The target was a bacterial 4Fe-4S ferredoxin, a member of a family of iron-sulfur proteins that carry electrons. Its binding site consisted mostly of loops, with a hydrophobic patch bordered by polar and positively charged side chains.

Target sequence: MSGIKSTGVPSRELIESTFPSEERRKSGPFAVIECWQEIPCDPCVASCPFHSIADMQNINDLPVIDHSTCNGCGVCIAQCPGLAIFVIDETFGAEDEASIRIPHEFTPLPAVGDTVRALNRDGSFACEAKVIKVRNTKSKTPVIEIAIPARLILDVRAIEPLSRAKNI

The binder was a nanobody, which started as: QVQLQESGGGLVQPGGSLRLSCAASGTTVRDDVLGWYRQAPGKERELVASIDYYDRTYYAESVEGRFTISRDNVKNTLYLQMNSLKPEDTAMYYCRDWWEDSWGQGTQVTVSS

Predicted starting complex, target first:
Amino acid sequence: MSGIKSTGVPSRELIESTFPSEERRKSGPFAVIECWQEIPCDPCVASCPFHSIADMQNINDLPVIDHSTCNGCGVCIAQCPGLAIFVIDETFGAEDEASIRIPHEFTPLPAVGDTVRALNRDGSFACEAKVIKVRNTKSKTPVIEIAIPARLILDVRAIEPLSRAKNI
Amino acid sequence: QVQLQESGGGLVQPGGSLRLSCAASGTTVRDDVLGWYRQAPGKERELVASIDYYDRTYYAESVEGRFTISRDNVKNTLYLQMNSLKPEDTAMYYCRDWWEDSWGQGTQVTVSS
């Protein structure tokens, strides 16, 4: 695997390939894995309570998710050391709404009901987003769920840390 | 803090049944991802069954069709119904919570021929 690793920039086609079928997307939350580096790493495979992330034949293989068995529980988000896993729910809210669960290491954490700045992969501003849920465990990466416009589910992948947002 | 307490293990003949219980505190089983592992002497722990907050389940191939995972949200308790038990099911059985990465102390199941 040399293309994506060499450039460091995923194409839109590659991003879209992480999504399941239209039928699965309509049934509830699903996980997407944006791990593009061939490195020794398997916490997502090892930790999945449903074995939905394929057993690797080689620890350097990229993880592949079976969306037919993935239920979108989000355990893998907190386990990924590369912060490369997200859960998207296109059934959340109104037809033009969705939610995304994002790993977020920065403190202080936002609270449910806060408005935060959602960011694209390159760190640029995408939208303001309401925090729906915060799951903070002491031994794992916190996971924040935010409401976003449905049109941004391919784009939003981060939340601006609150310490940076306070300078308005 | 999550605490998990297993019970219901014991000695049973091949073909028999047991129901394990895992009483939880510090978490709500309705909103959690929970499951059962087992460890036979000299072996590593293996995942036996899991359940998420949508009631979706997983079973190891070795127990599928014989074991059933369930929960009681009122009692805040996870269960493992084990039917058609075999000597190879002999192990210490552990309850696990994935979100806090918490484990119970275990309950012994022994299936003697």

Numbering ran sequentially along each chain, without an antibody scheme. All structures and binding outcomes were computational predictions, computed from models of the complex rather than measured.

Initially, the binder's CDR2 loop lay against target P49, F50, H51, N71 and C73, while CDR3 reached across target V75 toward R135 and K140. A script chose the mutations, each time altering the best design so far, called the working design.

## Round 1

The mutations were D to Y at position 52 and R to N at 56 in CDR2, and D to E at 101 in CDR3. D52 had touched target F50 and N71, R56 had hydrogen-bonded to target N71 near R24, and D101 had formed a salt bridge with target K140.

The combination was expected to improve binding and became the working design. Y52 extended to target C73, although the salt bridge and both CDR2 positions' hydrogen bonds to N71 disappeared. Extra aromatic contact and relief of repulsion from R24 plausibly outweighed those losses.

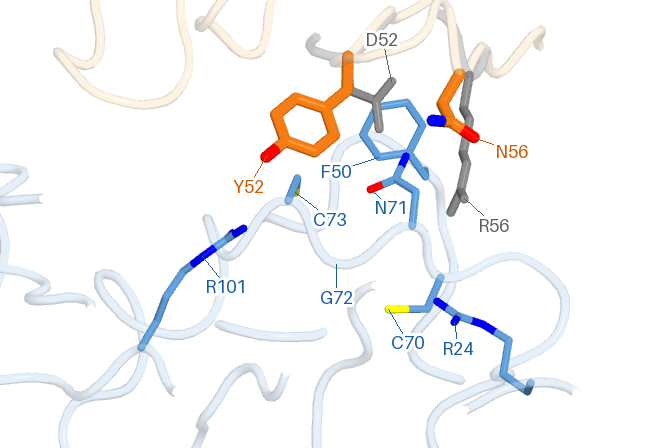
Positions 52 (D to Y) and 56 (R to N) near target R24, F50 and N71, with old side chains gray, new ones orange and target residues blue. Each close-up shows one of several predicted models, with close polar atoms joined by dashes; some don't hold up in repeat predictions, and the text doesn't count them.

## Round 2

Y to T at position 52 came with T to I at 57 and E to H at 101. Y52 had rested against target F50, N71 and C73, while T57 and E101 only grazed the target.

With these introduced, predicted affinity fell sharply. The complex could not be modelled reliably, so losing the tyrosine ring was only a possible cause.

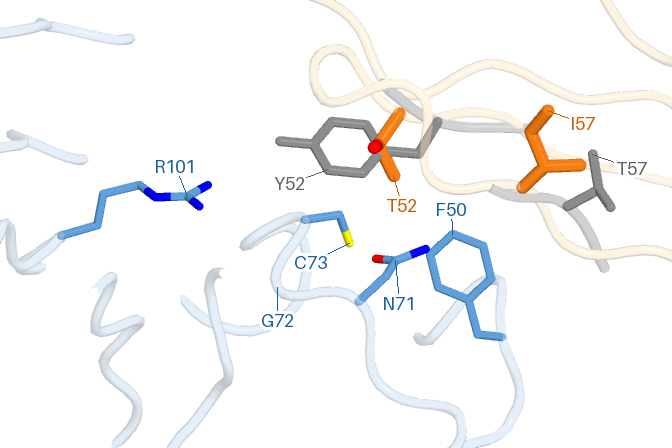
Positions 52 (Y to T) and 57 (T to I) near target F50, N71 and C73.

## Round 3

The single mutation was E to Q at position 100 in CDR3, where glutamate had brushed target N136 and K138.

It was expected to strengthen the complex and was carried forward. The Q100 backbone hydrogen-bonded to target K138, and neighboring E101 engaged that residue too. Removing a charge may have let the loop settle closer.

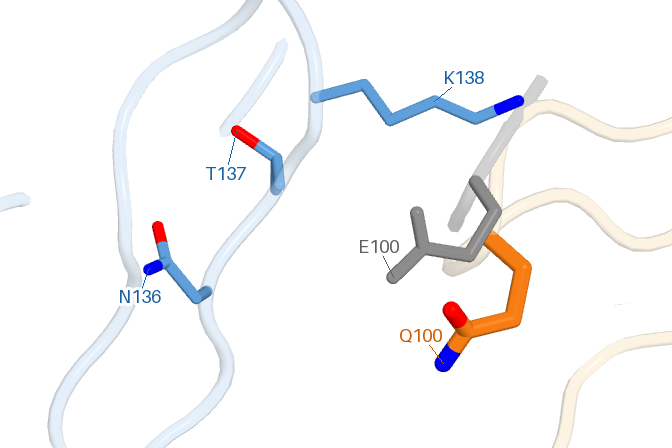
Position 100 (E to Q) beside target N136, T137 and K138.

## Round 4

This round combined I to D at position 51, Y to D at 52 and W to N at 98. I51 had skimmed target F50 beside Y52, while W98 had covered target P49 and V75 and hydrogen-bonded to the S47 backbone.

In the model, these appeared to compromise binding severely, leaving its geometry uncertain. Small polar side chains probably covered the hydrophobic patch poorly.

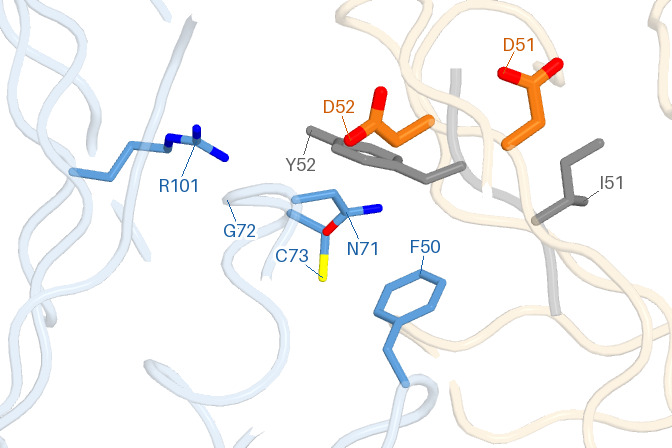
Positions 51 (I to D) and 52 (Y to D) near target F50, N71 and C73.

## Round 5

CDR2 received Y to F at position 54, D to G at 55 and T to V at 57. Neither Y54 nor D55 had touched the target consistently, and T57 had just reached target F50.

Against the working design, the variant likely lost heavily on predicted binding. No dependable arrangement emerged, and the sparse original contacts offered no explanation.

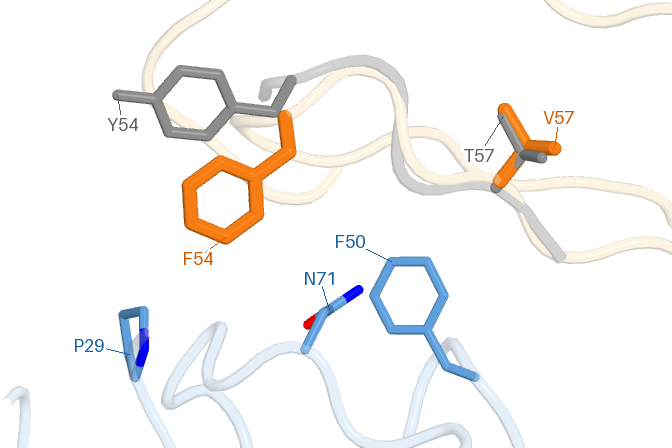
Positions 54 (Y to F) and 57 (T to V), overlaid on the earlier pose near target P29, F50 and N71.

## Round 6

Y to S at position 52 accompanied W to E at 99 and E to Q at 101. Y52 had lain against target F50, W99 had spanned target G74, V75, R135, T137 and V143, and E101 had hydrogen-bonded to target K138 and S139.

The prediction was a large regression, with no trustworthy placement. Removing aromatic surface from both loops may have cost too much.

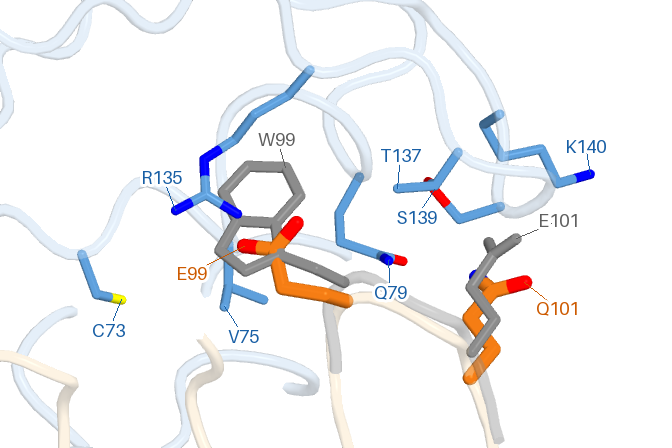
Positions 99 (W to E) and 101 (E to Q) near target V75, R135 and K140.

## Round 7

Y to F at position 54 was tried alone, removing the hydroxyl from a residue without consistent target contact.

This was expected to weaken binding greatly, and the binder's position became uncertain. The contacts did not explain why, but the mutation was evidently unfavorable in this background.

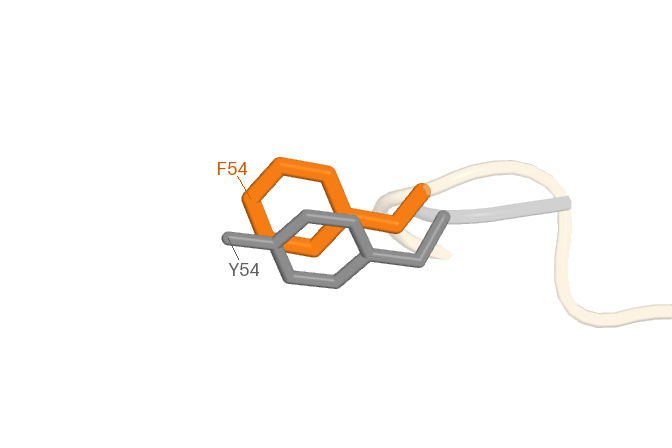
Position 54 (Y to F), overlaid on the earlier pose, with no target residue close enough to draw.

## Round 8

The mutations were I to F at position 51, W to V at 98 and S to R at 102. W98 had covered target P49 and V75, while I51 and S102 lightly touched target F50 and K138, respectively.

With these in place, computed affinity dropped steeply, and no credible complex emerged. Valine may have been too small, or arginine repelled by K138.

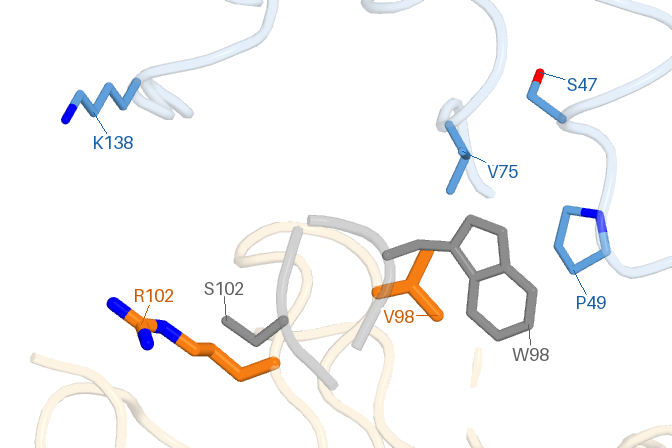
Positions 98 (W to V) and 102 (S to R) near target P49, V75 and K138.

## Round 9

I to P at position 51 joined N to Q at 56 and S to R at 102. N56 had rested on target N71, and the other two had made glancing contacts.

The set was expected to weaken the complex greatly. Its structure was unresolved, though proline could have distorted the strand entering CDR2.

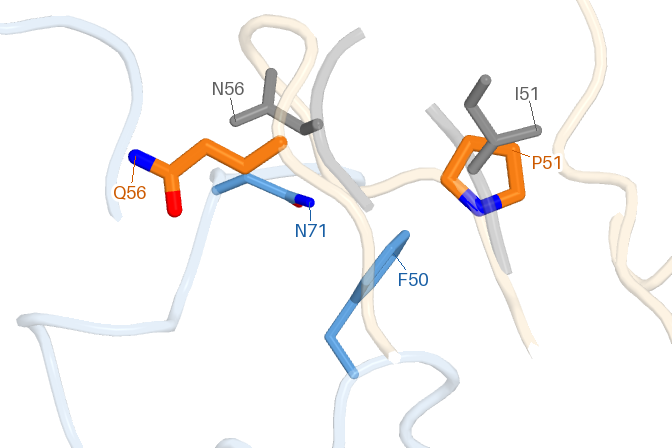
Positions 51 (I to P) and 56 (N to Q), overlaid on the earlier pose near target F50 and N71.

## Round 10

V to P at position 33 in CDR1 came with Y to D at 52 and E to D at 101. V33 had touched target P49, F50, C73 and V75, Y52 had shared F50 and C73, and E101 had bonded to target K138 and S139.

These appeared to damage modelled binding badly. P33 lost P49 and F50, D52 kept only F50, and Q100 lost its hydrogen bond. D101 regained the salt bridge to target K140, which apparently could not offset these losses.

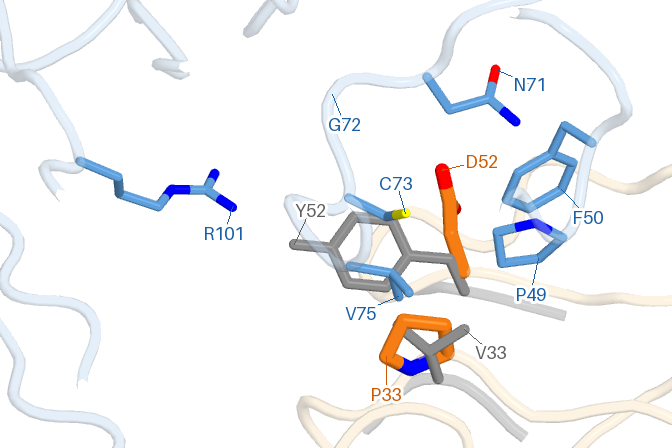
Positions 33 (V to P) and 52 (Y to D) near target P49, F50, C73 and V75.

## Round 11

This round introduced T to R at position 57, Y to T at 58 and W to M at 98. T57 had grazed target F50, Y58 had contacted target F50 and hydrogen-bonded to H51, and W98 had covered target P49 and V75.

The variant likely fell far behind the working design in predicted binding. The binder shifted: R57 made no lasting contact, T58 lost H51, and M98 retained only P49. The two rings may have helped hold its orientation.

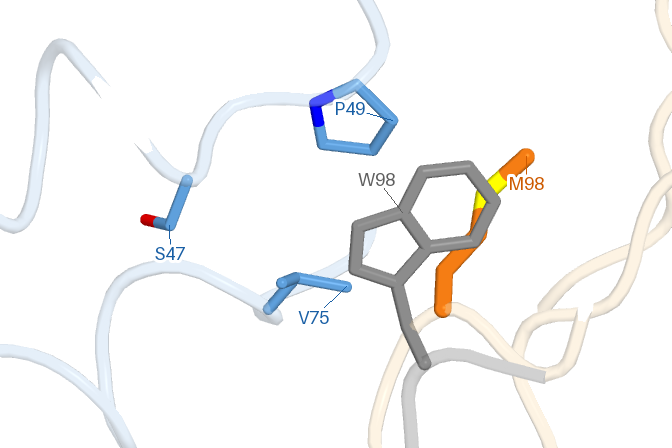
Position 98 (W to M) beside target S47, P49 and V75.

## Round 12

D to L at position 31 accompanied I to T at 51 and Y to F at 58. The D31 backbone had hydrogen-bonded to target R135, I51 had skimmed target F50, and Y58 had bonded to target H51.

The computed result was a major step backward, without a reliable structure. Losing the Y58 hydroxyl or disturbing the fold at 51 could have contributed.

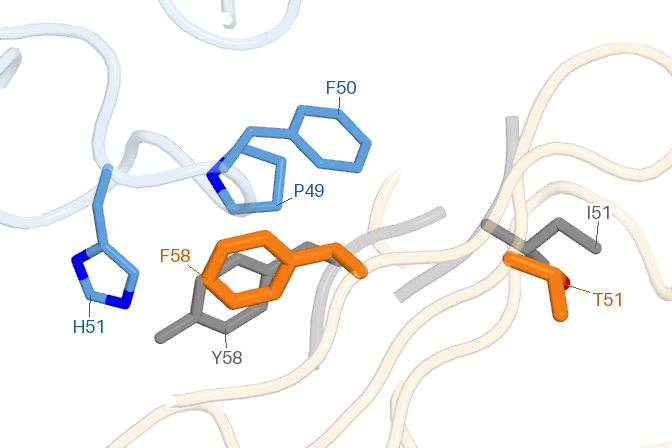
Positions 51 (I to T) and 58 (Y to F) near target P49, F50 and H51.

## Round 13

The mutations were D to E at position 31, S to F at 50 and N to A at 56. D31 had engaged target R135 and N56 target N71, while S50 sat against target P49 and F50, hydrogen-bonding to the P49 backbone.

They were expected to weaken binding substantially. No convincing placement was found, perhaps because phenylalanine crowded the space serine had occupied.

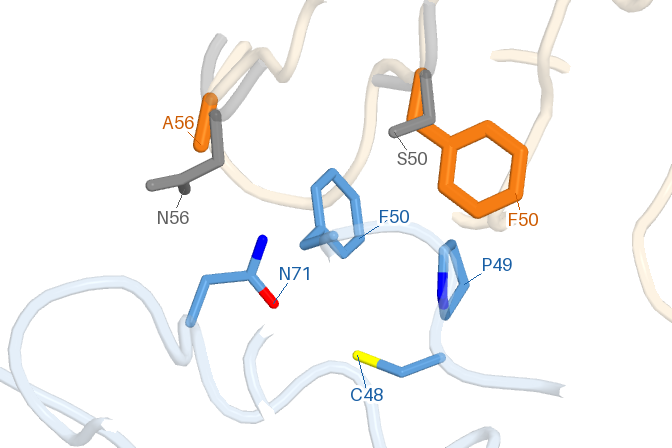
Positions 50 (S to F) and 56 (N to A), overlaid on the earlier pose near target P49, F50 and N71.

## Round 14

S to N at position 50, Y to T at 52 and N to S at 56 altered CDR2 residues that had together contacted target P49, F50, N71 and C73.

With these introduced, predicted affinity plunged, and the interface could not be defined. Simultaneously losing serine's close fit and tyrosine's ring was a plausible cause.

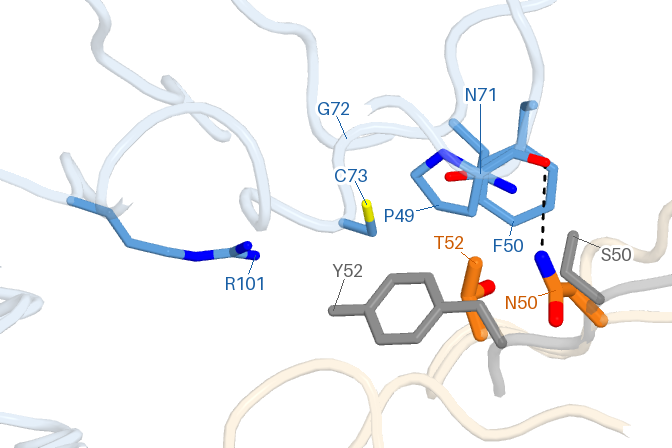
Positions 50 (S to N) and 52 (Y to T) near target P49, F50 and C73.

## Round 15

Y to F at position 54 and D to G at 55 came with W to F at 98. Y54 and D55 had lacked stable contacts, while W98 had touched target S47, P49 and V75.

This combination was expected to strengthen the complex and became the working design. F54 nestled against target R24, S27, G28, P29 and N71, its backbone hydrogen-bonding to N71. F98 kept P49 and V75 but lost the S47 bond. Y52 gained a hydrogen bond to target R101, and W99 one to the target C73 backbone.

Glycine may have let CDR2 bend into place. Yet F54 and G55 had fared poorly alongside V57 and W98 in round 5, so the benefit apparently depended on context.

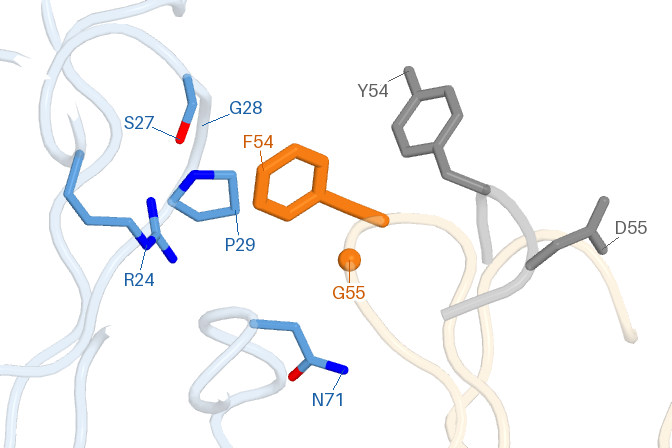
Positions 54 (Y to F) and 55 (D to G) near target R24, S27, P29 and N71.

## Round 16

Y to N at position 52 joined F to Y at 54 and F to Y at 98. Y52 had reached target F50, N71, C73 and R101, F54 had occupied the patch around target P29, and F98 had covered target P49 and V75.

These appeared to compromise predicted binding severely. N52 lost C73 and R101, and Y54 kept only P29, while Y98 preserved its contacts. That suggested the damage lay mainly in CDR2.

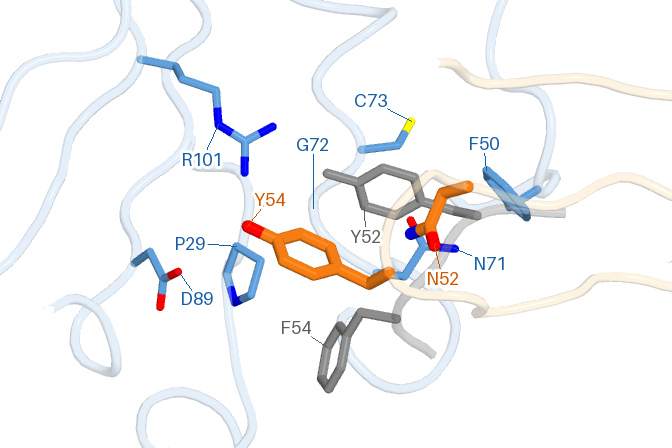
Positions 52 (Y to N) and 54 (F to Y) near target P29, F50, N71 and R101.

## Round 17

The mutations were Y to R at position 52, Y to G at 53 and T to R at 57. Y52 had hydrogen-bonded to target R101, while Y53 and T57 brushed target P29 and F50, respectively.

Against the working design, the variant likely lost by a wide margin in predicted binding. Its placement was uncertain, but arginine near target R101 could have been repelled.

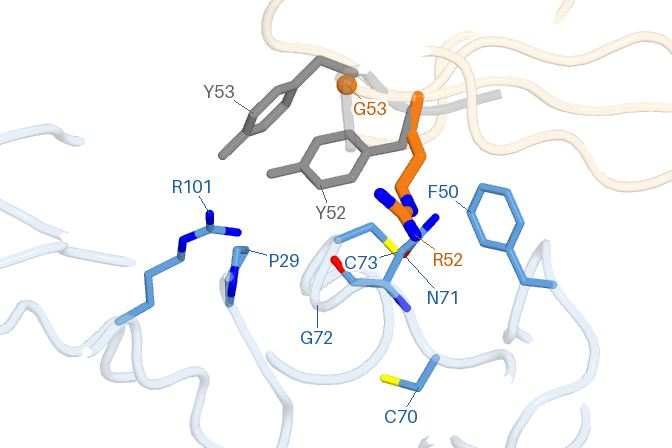
Positions 52 (Y to R) and 53 (Y to G), overlaid on the earlier pose near target P29, F50 and R101.

## What the predictions favored

The best design came from round 15 and retained the mutations of rounds 1 and 3. It had a confidently modelled interface and was predicted to bind far better than the start.

Final sequence: QVQLQESGGGLVQPGGSLRLSCAASGTTVRDDVLGWYRQAPGKERELVASIYYFGNTYYAESVEGRFTISRDNVKNTLYLQMNSLKPEDTAMYYCRDFWQESWGQGTQVTVSS

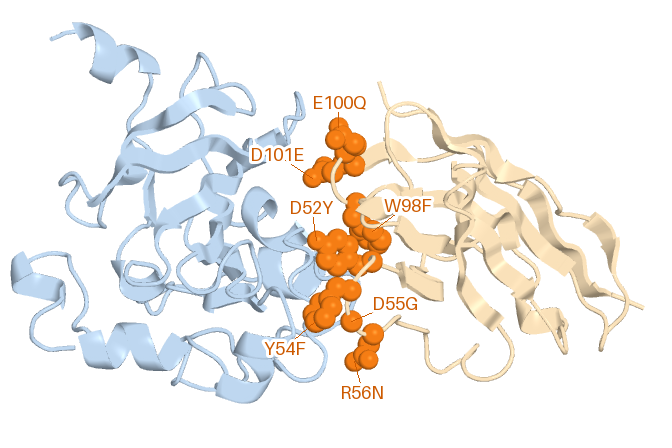
The final complex, with the target pale blue, the binder pale orange and side chains differing from the start as orange spheres.

The predictions favored hydrophobic cover over target P49, F50, C73 and V75, supplied by binder V33, L47, Y52, Y58, F98 and W99, with a small hydrogen-bonding serine at 50. Tyrosine suited position 52, where its ring met target F50 and its hydroxyl could reach target R101. Phenylalanine at 54 suited the patch around target P29, but only alongside G55 and F98. At the rim, neutral N56 and Q100 were favored, with E101 near target Q79 and K140.

The predictions disfavored variants that replaced the central aromatics with nonaromatic residues, enlarged position 50, replaced I51 or added arginine facing this positively bordered site. Most of those mutations were tested in groups, so their individual costs remained uncertain.